# A helical minibinder against a spermine/spermidine N-acetyltransferase

The target is a spermine/spermidine N-acetyltransferase from Bacteroidota, an enzyme of the kind that acetylates polyamines. The binding site spans a helical face rich in aromatic residues and a neighboring stretch of strands and loops.

Target sequence: MIRIEEARFDQVPAMRQVAIASYTDTFADSNTPENLQAFFESTYNQPQLEREFYEAGSKLFLALDESDVVGFVRLRLSNEVASYLGNNTIELQRLYVLTSAQGKSIGKRLMEKALDYAITQQVEWIWLGVWEKNYKAQQFYARYGFERFSEHTFWMGDDPQVDWLLRKKL

Starting binder, 64 residues in three helices: MTQYEKNLRFARFAYEEFKFIYRPEEFGGEEGVYELAREMKEFLREKFSPEIGDLFMEAYERNR

This is the structural model for those sequences.
């Protein structure tokens, strides 16, 4: 049975391994495991994640299948979209589920926990960004009442990368 | 996906992780972070591809 828990500090190593596994699956088609490991040791290292665990305004929930961490969701208080939504908002920053654990409604369970948490924070809006071509994620968020309110263009050289900004009133 | 699209996707990911971790107030201001970005570029060029490293650095410079 899947359990959703607030992350404890002693679970940060397990969360890191889930994140690394998810990224490795995402980028495996063009990168070796050895090179990805070297990248993660330099940029996604354990001491940095431990420092960020206690960052004010953030919250992390884990999905557990028995004793195994199989996904997580991270939220943070953010003023990034204050010009659109005011200062009473929370960002759904990350929602990851291991590929091997997909099909067990883990994404649903994590989303429900994130929404419940956001309500307890008495914020007016929860919001997120999603790549304009990620139809699967867009459909997932739409099921929970998220709606597009703006977009953000991030330039990679001459290539515009467009993310939709989605919101849900709480 | 094309090889360019795969490289672009990874380079963006690398830039976003770099920006999240290497904050100017902890790493010698904007100049200190710039030096770290140059080191990351060369790491990416050597271990992944010249295109990935160059895309990373262009993103960093465009958004600094």
């Amino acid at each position: 049975m899947i359990r959703i828990e607030e992350a404890r500090f002693d679970q940060v190593p397990a969360m890191r391994q889930v994140a690394i596994a998810s990224y490795t699956d995402t980028f495996a088609d063009s990168n070796t495991p050895e090179n990805l490991q070297a990248f993660f040791e330099s940029t996604y290292n354990q001491p940095q994640l431990e420092r960020e665990f206690y960052e004010a305004g953030s919250k992390l929930f884990l999905a557990l299948d028995e004793s195994d961490v199989v996904g997580f969701v991270r939220l943070r208080l953010s003023n990034e979209v204050a010009s659109y939504l005011g200062n009473n908002t929370i960002e759904l920053q990350r929602l990851y589920v291991l590929t091997s654990a997909q099909g067990k409604s883990i994404g649903k369970r994590l989303m429900e926990k994130a929404l419940d948490y956001a309500i307890t924070q008495q914020v007016e809006w929860i919001w997120l960004g999603v790549w304009e071509k990620n139809y699967k994620a867009q459909q997932f968020y739409a099921r929970y009442g998220f709606e597009r309110f703006s977009e953000h263009t991030f330039w990679m050289g001459d290539d515009p990368q467009v993310d939709w900004l989605l919101r849900k009133k709480l | 996906m094309t090889q360019y699209e795969k490289n672009l996707r990874f380079a963006r990911f690398a830039y976003e992780e770099f920006k999240f971790i290497y904050r100017p107030e902890e790493f010698g201001g904007e100049e200190g972070v710039y030096e770290l970005a140059r080191e990351m570029k060369e790491f990416l060029r050597e271990k992944f591809s010249p295109e990935i490293g160059d895309l990373f650095m262009e993103a960093y410079e465009r958004n600094r």

All structures and outcomes here are computed predictions, and none has been measured. Each variant is built on and compared with the parent sequence, meaning the best design up to that point. Edited residues always belong to the binder.

## The aromatic face around target Phe39

The first variant has threonine in place of Phe10, which packs on target Phe27, Leu36 and Phe39, and leucine in place of Glu58, which grazes target Gly157. It ranks level with the parent sequence. Thr10 hydrogen-bonds to target Asn31 and Leu58 packs on Gly157, perhaps offsetting the lost ring.

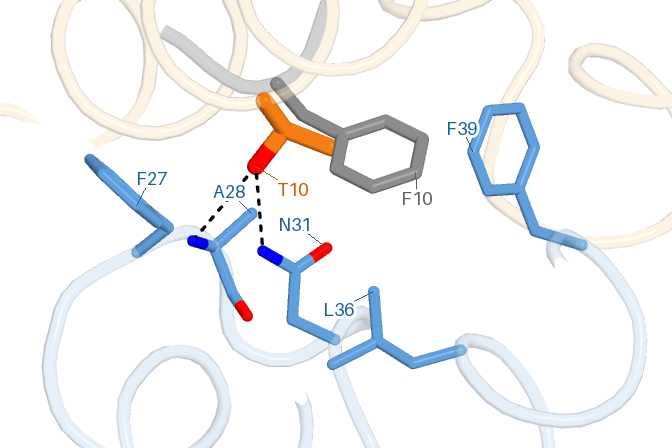
Threonine in place of Phe10 near target Phe27, Asn31, Leu36 and Phe39, with the old side chain gray, the new one orange and target residues blue. In every panel, a dashed line is a polar contact in that particular model; the discussion ignores those that don't recur across predictions.

Next come leucine in place of Glu17, leucine in place of Phe43 and glycine in place of Asn63. Glu17 brushes target Tyr23 and Tyr44, Phe43 lies on target Ala38 and Phe39, and Asn63 meets target Phe154. Predicted affinity holds steady. Leu17 packs on target Phe39, Thr43 and Tyr44, while Leu43 keeps only Phe39 and Gly63 loses contact, so gains and losses may cancel.

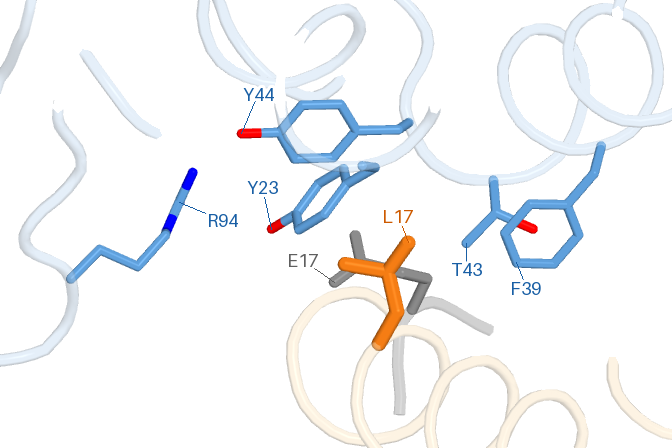
Leucine in place of Glu17, with target Tyr23, Phe39, Thr43 and Tyr44.

Another variant puts glutamine in place of Arg9, alanine in place of Phe10 and tyrosine in place of Leu44. Arg9 skims target Thr26 and Phe27, while the other two both touch target Phe39. It ranks lower. The complex has no reliable modelled arrangement, so contacts cannot explain the drop.

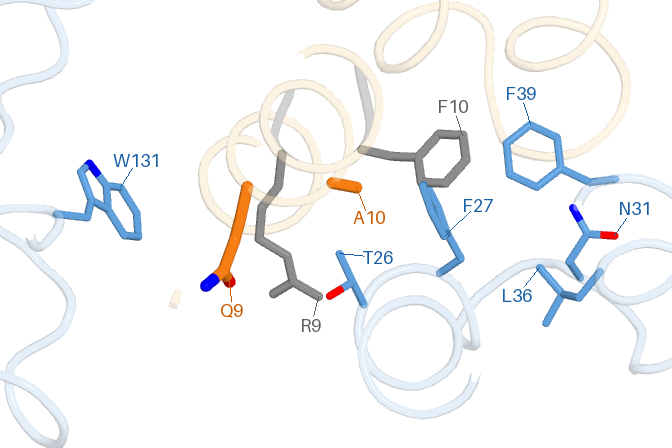
Alanine in place of Phe10 and glutamine in place of Arg9, near target Phe27, Leu36, Phe39 and Trp131.

Tyrosine in place of the lightly engaged Arg9 is paired with tyrosine in place of Phe48, whose ring sits against target Asn31, Asn35, Leu36 and Phe39. The ranking barely moves. The binder shifts, with Tyr9 on target Tyr23, Phe27 and Trp131 and Tyr48 hydrogen-bonded to the backbone of target Thr32 and Leu36. Both Phe10 and residue 48 leave target Phe39, apparently trading one fit for a comparable one.

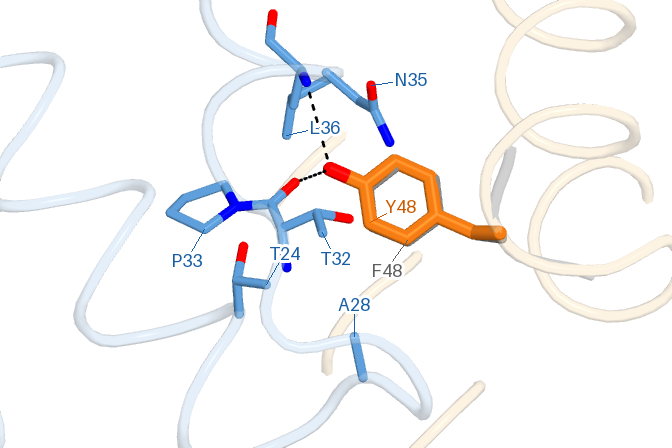
Tyrosine in place of Phe48, with the old binder laid onto the new pose, near target Ala28, Thr32, Asn35 and Leu36.

## Helix 1 and the flanks of the site

Serine in place of Gln3, which hardly reaches target Ser30, comes with valine in place of Tyr15, which rests on target Phe154. Predicted binding is essentially unchanged. Ser3 makes no lasting contact and Val15 still reaches Phe154, suggesting that a small hydrophobic group suffices there.

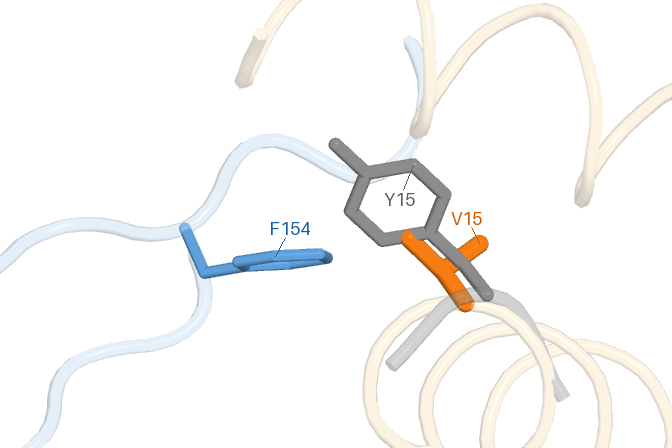
Valine in place of Tyr15, beside target Phe154.

The next variant has lysine in place of Arg12 and isoleucine in place of Phe48. Arg12 lies along target Phe154, Met156 and Gln161 and forms a salt bridge with target Asp163, while Phe48 covers the patch around target Leu36. Predicted affinity falls. Lys12 keeps the bridge but loses Met156, and Ile48 touches only target Asn35. Either loss of packing could be responsible.

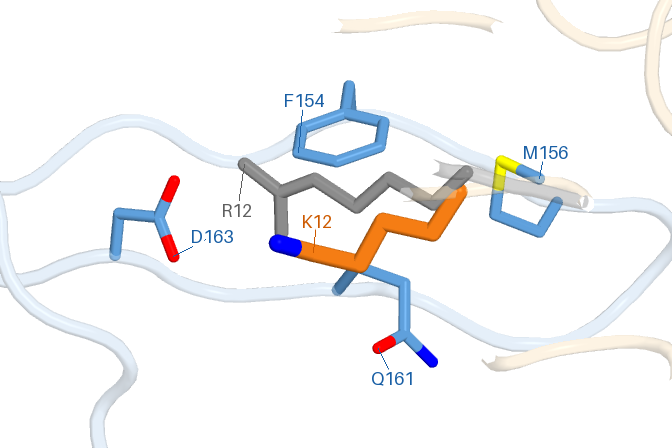
Lysine in place of Arg12, with target Phe154, Met156, Gln161 and Asp163.

Methionine in place of Ala14 and arginine in place of Phe43 alter two residues that touch target Phe39. The variant ranks about the same. Both new side chains keep that contact, and Arg43 hydrogen-bonds to target Ser42 and Thr43. Binder Phe10 and Phe13 lose Phe39, however, which may cancel any gain.

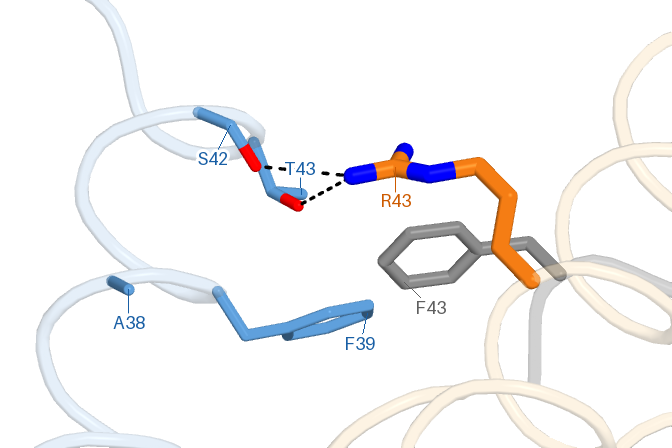
Arginine in place of Phe43, with target Ala38, Phe39, Ser42 and Thr43.

## The loop around target Asp159 and the helical face

One variant combines arginine in place of Tyr4, aspartate in place of Phe27 and lysine in place of Leu55. Tyr4 and Leu55 only graze target Asp159 and Met156, respectively, and binder Phe27 has no stable partner. It is a better predicted binder and becomes the parent sequence. Arg4 and Lys55 both form salt bridges with Asp159, Lys55 also packs on Met156, and Asp27 stays clear of the target. Charge pairing at this acidic loop is the likely benefit, though no edit is tested alone.

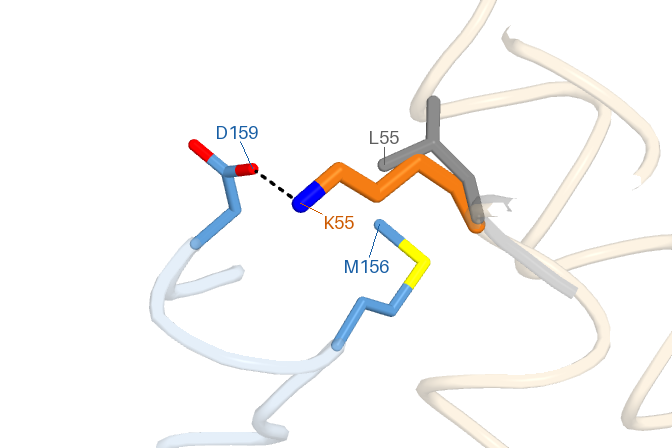
Lysine in place of Leu55, with target Met156 and Asp159.

Methionine in place of Phe43, on target Ala38 and Phe39, is then joined by glycine in place of Lys55, the new partner of target Asp159. This pair is predicted to impair binding. Met43 retains Phe39, but Gly55 loses the salt bridge and scarcely meets target Met156. Since position 43 tolerates leucine and arginine, suspicion falls on the glycine, which also tends to destabilize helices.

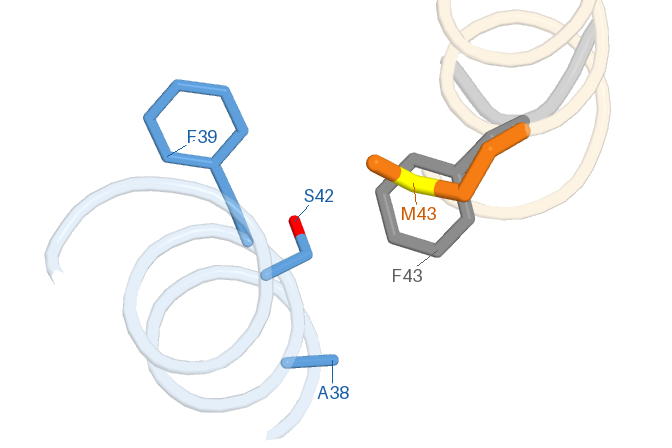
Methionine in place of Phe43, with target Ala38, Phe39 and Ser42.

Next are lysine in place of Phe10, on the target's aromatic face, and lysine in place of Glu26, which forms a salt bridge with target Arg51. Predicted affinity stays about where it was. Lys10 packs on target Thr26 and Phe27, pairs with Asp29 and hydrogen-bonds to Ser30, while Lys26 touches Arg51 without the bridge. As with threonine, polar contacts seem able to stand in for the ring at position 10.

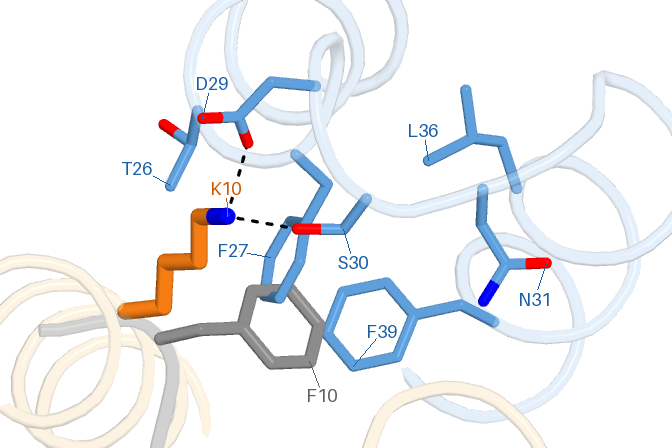
Lysine in place of Phe10, with target Thr26, Phe27, Asp29 and Ser30.

Three basic residues change together, with glutamate in place of Arg9, asparagine in place of Lys55 and asparagine in place of Arg62. Arg9 now contacts target Trp131 and Gln161, Lys55 holds target Asp159, and Arg62 packs on target Trp155 and hydrogen-bonds to the Gly157 backbone. The variant ranks lower. Glu9 moves to target Phe27, Asn55 keeps only target Met156, and Asn62 barely reaches the target. Removing long, positive side chains near an acidic loop plausibly accounts for this.

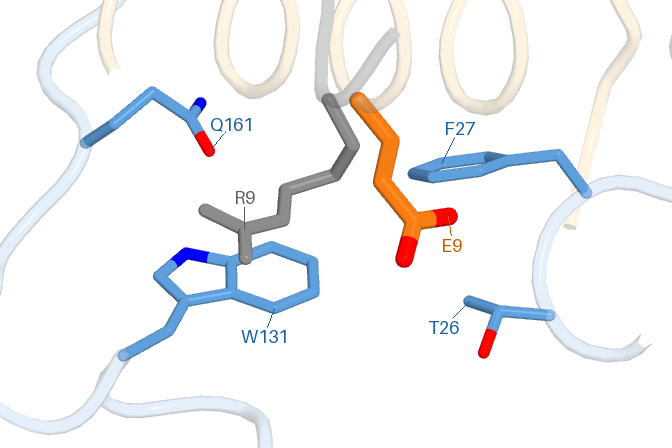
Glutamate in place of Arg9, with target Thr26, Phe27, Trp131 and Gln161.

## Helix 3 and the strand at target Phe154

This variant carries serine in place of Lys6, tyrosine in place of Ala59 and lysine in place of Asn63. Lys6 touches target Ser30, Ala59 sits on target Phe154 and Met156, and Asn63 meets Phe154 and hydrogen-bonds to the target's Trp155 backbone. Predicted affinity falls sharply. Ser6 hydrogen-bonds to Ser30 and Tyr59 adds contact with Trp155, but Lys63 disengages. Glycine at 63 is tolerated earlier without contact, so crowding by Tyr59 is a reasonable, unproven suspect.

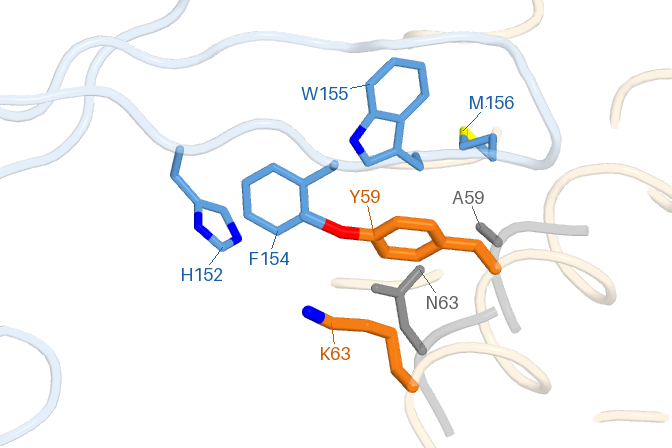
Tyrosine in place of Ala59 and lysine in place of Asn63, with target Phe154, Trp155 and Met156.

## The polar edge near target Glu52 and the helix 2 contacts

Arginine in place of Phe20, leucine in place of Ile21 and lysine in place of Arg62 come next. Phe20 packs on target Gln48 and Arg94, Ile21 on target Thr43 and Gln48, and Arg62 on target Trp155. There is no clear change in rank. Arg20 gains a salt bridge with target Glu52 but lies near the like-charged Arg94. Backbone hydrogen bonds from residue 21 to target Arg51 and from residue 62 to the target's Gly157 disappear, possibly offsetting the bridge.

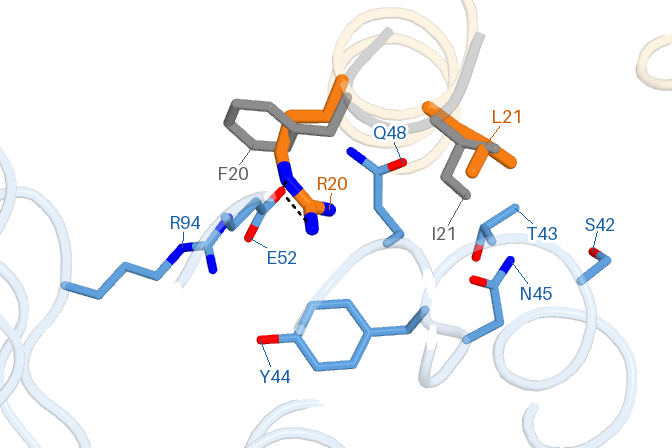
Arginine in place of Phe20 and leucine in place of Ile21, with target Thr43, Gln48, Glu52 and Arg94.

Isoleucine in place of Phe48, on the patch around target Leu36, returns with leucine in place of Lys55, at target Met156 and Asp159. The result is a far poorer predicted binder. Ile48 again reaches only target Asn35, and Leu55 forfeits the salt bridge and most of its packing. Weakening both flanks at once probably explains the size of the drop.

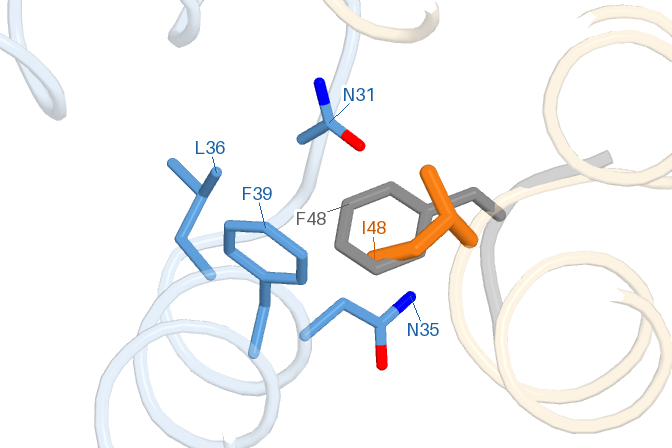
Isoleucine in place of Phe48, with target Asn31, Asn35, Leu36 and Phe39.

Tyrosine in place of Phe20, against target Gln48 and Arg94, is combined with phenylalanine in place of Met40, against target Phe39. The variant ranks higher and takes over as the parent sequence. Tyr20 keeps only Gln48, while binder Phe40 covers both Phe39 and target Thr43. Broader packing by this ring may be the gain, though the two edits are not separated.

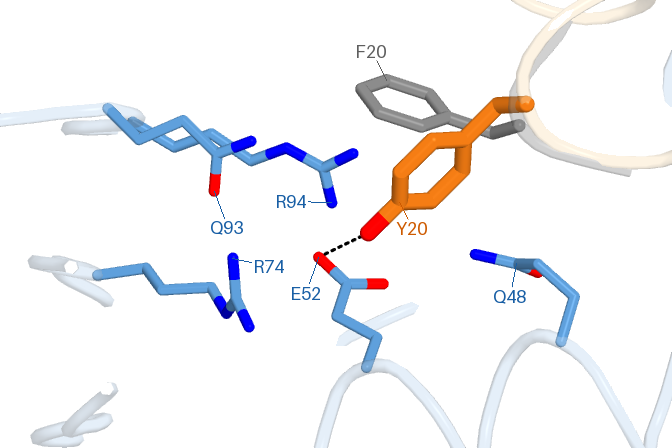
Tyrosine in place of Phe20, with target Gln48, Glu52 and Arg94.

Another variant has lysine in place of Tyr20, tryptophan in place of Phe48 and lysine in place of Arg62, whose respective partners include target Gln48, Leu36 and Trp155. It is predicted to impair binding. Lys20 approaches target Arg94 with no compensating salt bridge, and Lys62 lacks arginine's hydrogen bond. Trp48 keeps the old contacts and adds target Ser30, but binder Phe10 loses Leu36. Charge repulsion or the bulkier ring could be at fault.

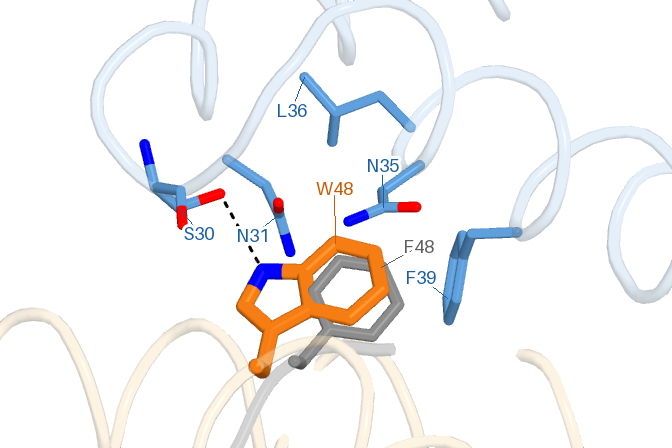
Tryptophan in place of Phe48, with target Ser30, Asn31, Asn35, Leu36 and Phe39.

Valine in place of Phe43, which now spans target Ala38, Phe39 and Ser42, accompanies lysine in place of Arg62, on target Trp155. Predicted affinity falls. Lys62 stays on Trp155, but Val43 loses touch with the target, and binder Phe13, Ala14 and Glu17 all leave Phe39. Valine is probably too short, since leucine, methionine and arginine all reach that ring.

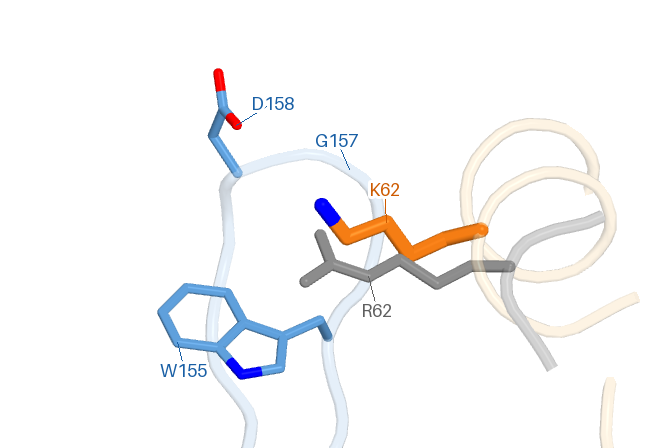
Lysine in place of Arg62, with target Trp155, Gly157 and Asp158.

Arginine in place of Tyr20, which rests on target Gln48, is also tried with lysine in place of Arg62, on target Trp155. The pair is predicted to improve binding and becomes the parent sequence. Lys62 keeps its packing, while Arg20, though close to target Arg94, pairs with target Glu52 and makes a backbone hydrogen bond with target Arg51. Binder Ile21 also regains its bond to Arg51. That bond is missing in the earlier Arg20 variant with Leu21, which may explain why that one only breaks even.

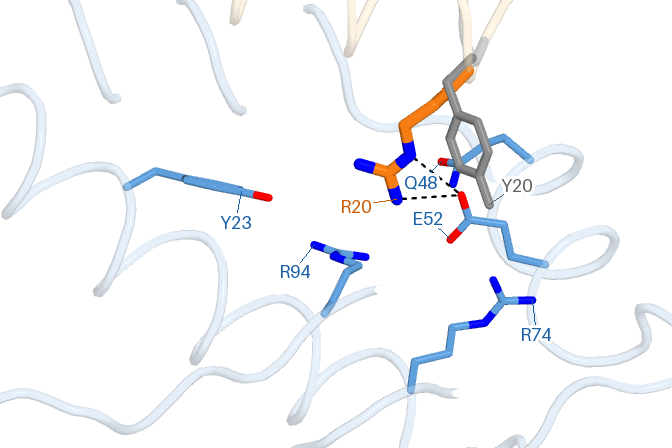
Arginine in place of Tyr20, with target Gln48, Glu52, Arg74 and Arg94.

## What the target wants

This last variant is the best overall and ranks far above the start, with a confidently predicted interface. It carries Arg4, Arg20, Asp27, Phe40, Lys55 and Lys62.

Final sequence: MTQREKNLRFARFAYEEFKRIYRPEEDGGEEGVYELAREFKEFLREKFSPEIGDKFMEAYEKNR

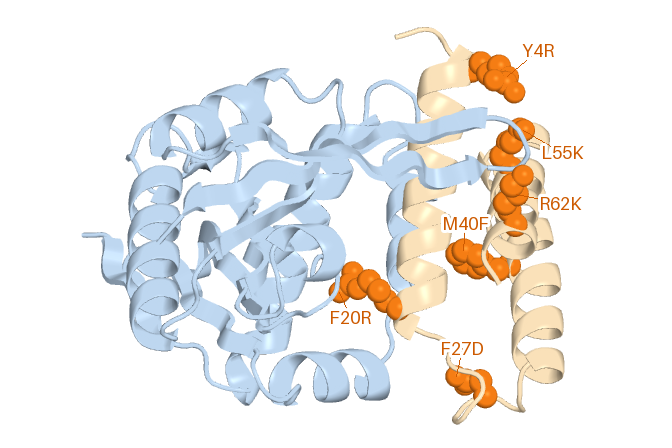
The final complex, with the target pale blue, the binder pale orange and side chains that differ from the start as orange spheres.

The predictions favor a hydrophobic center around target Phe39, formed by binder Phe10, Phe13, Phe40, Phe43, Leu44 and Phe48. Position 43 appears to need enough length to reach that ring, while position 10 also accepts polar residues that find partners. At 48, phenylalanine is retained, tyrosine is tolerated with a shifted pose, and variants with isoleucine or tryptophan rank lower.

Around this center, the predictions favor basic residues facing target carboxylates: Arg4 and Lys55 at Asp159, Arg12 at Asp163, and Arg20 at Glu52 with Ile21 beside it. Along target Phe154 to Met156, they favor a small residue at binder position 59 and a long, basic one at 62.

The changes to avoid, all inferred from combined edits, are removing the charge at 55, adding bulk at 59, using short branched side chains at 43 or 48, and placing an unpaired positive charge beside target Arg94.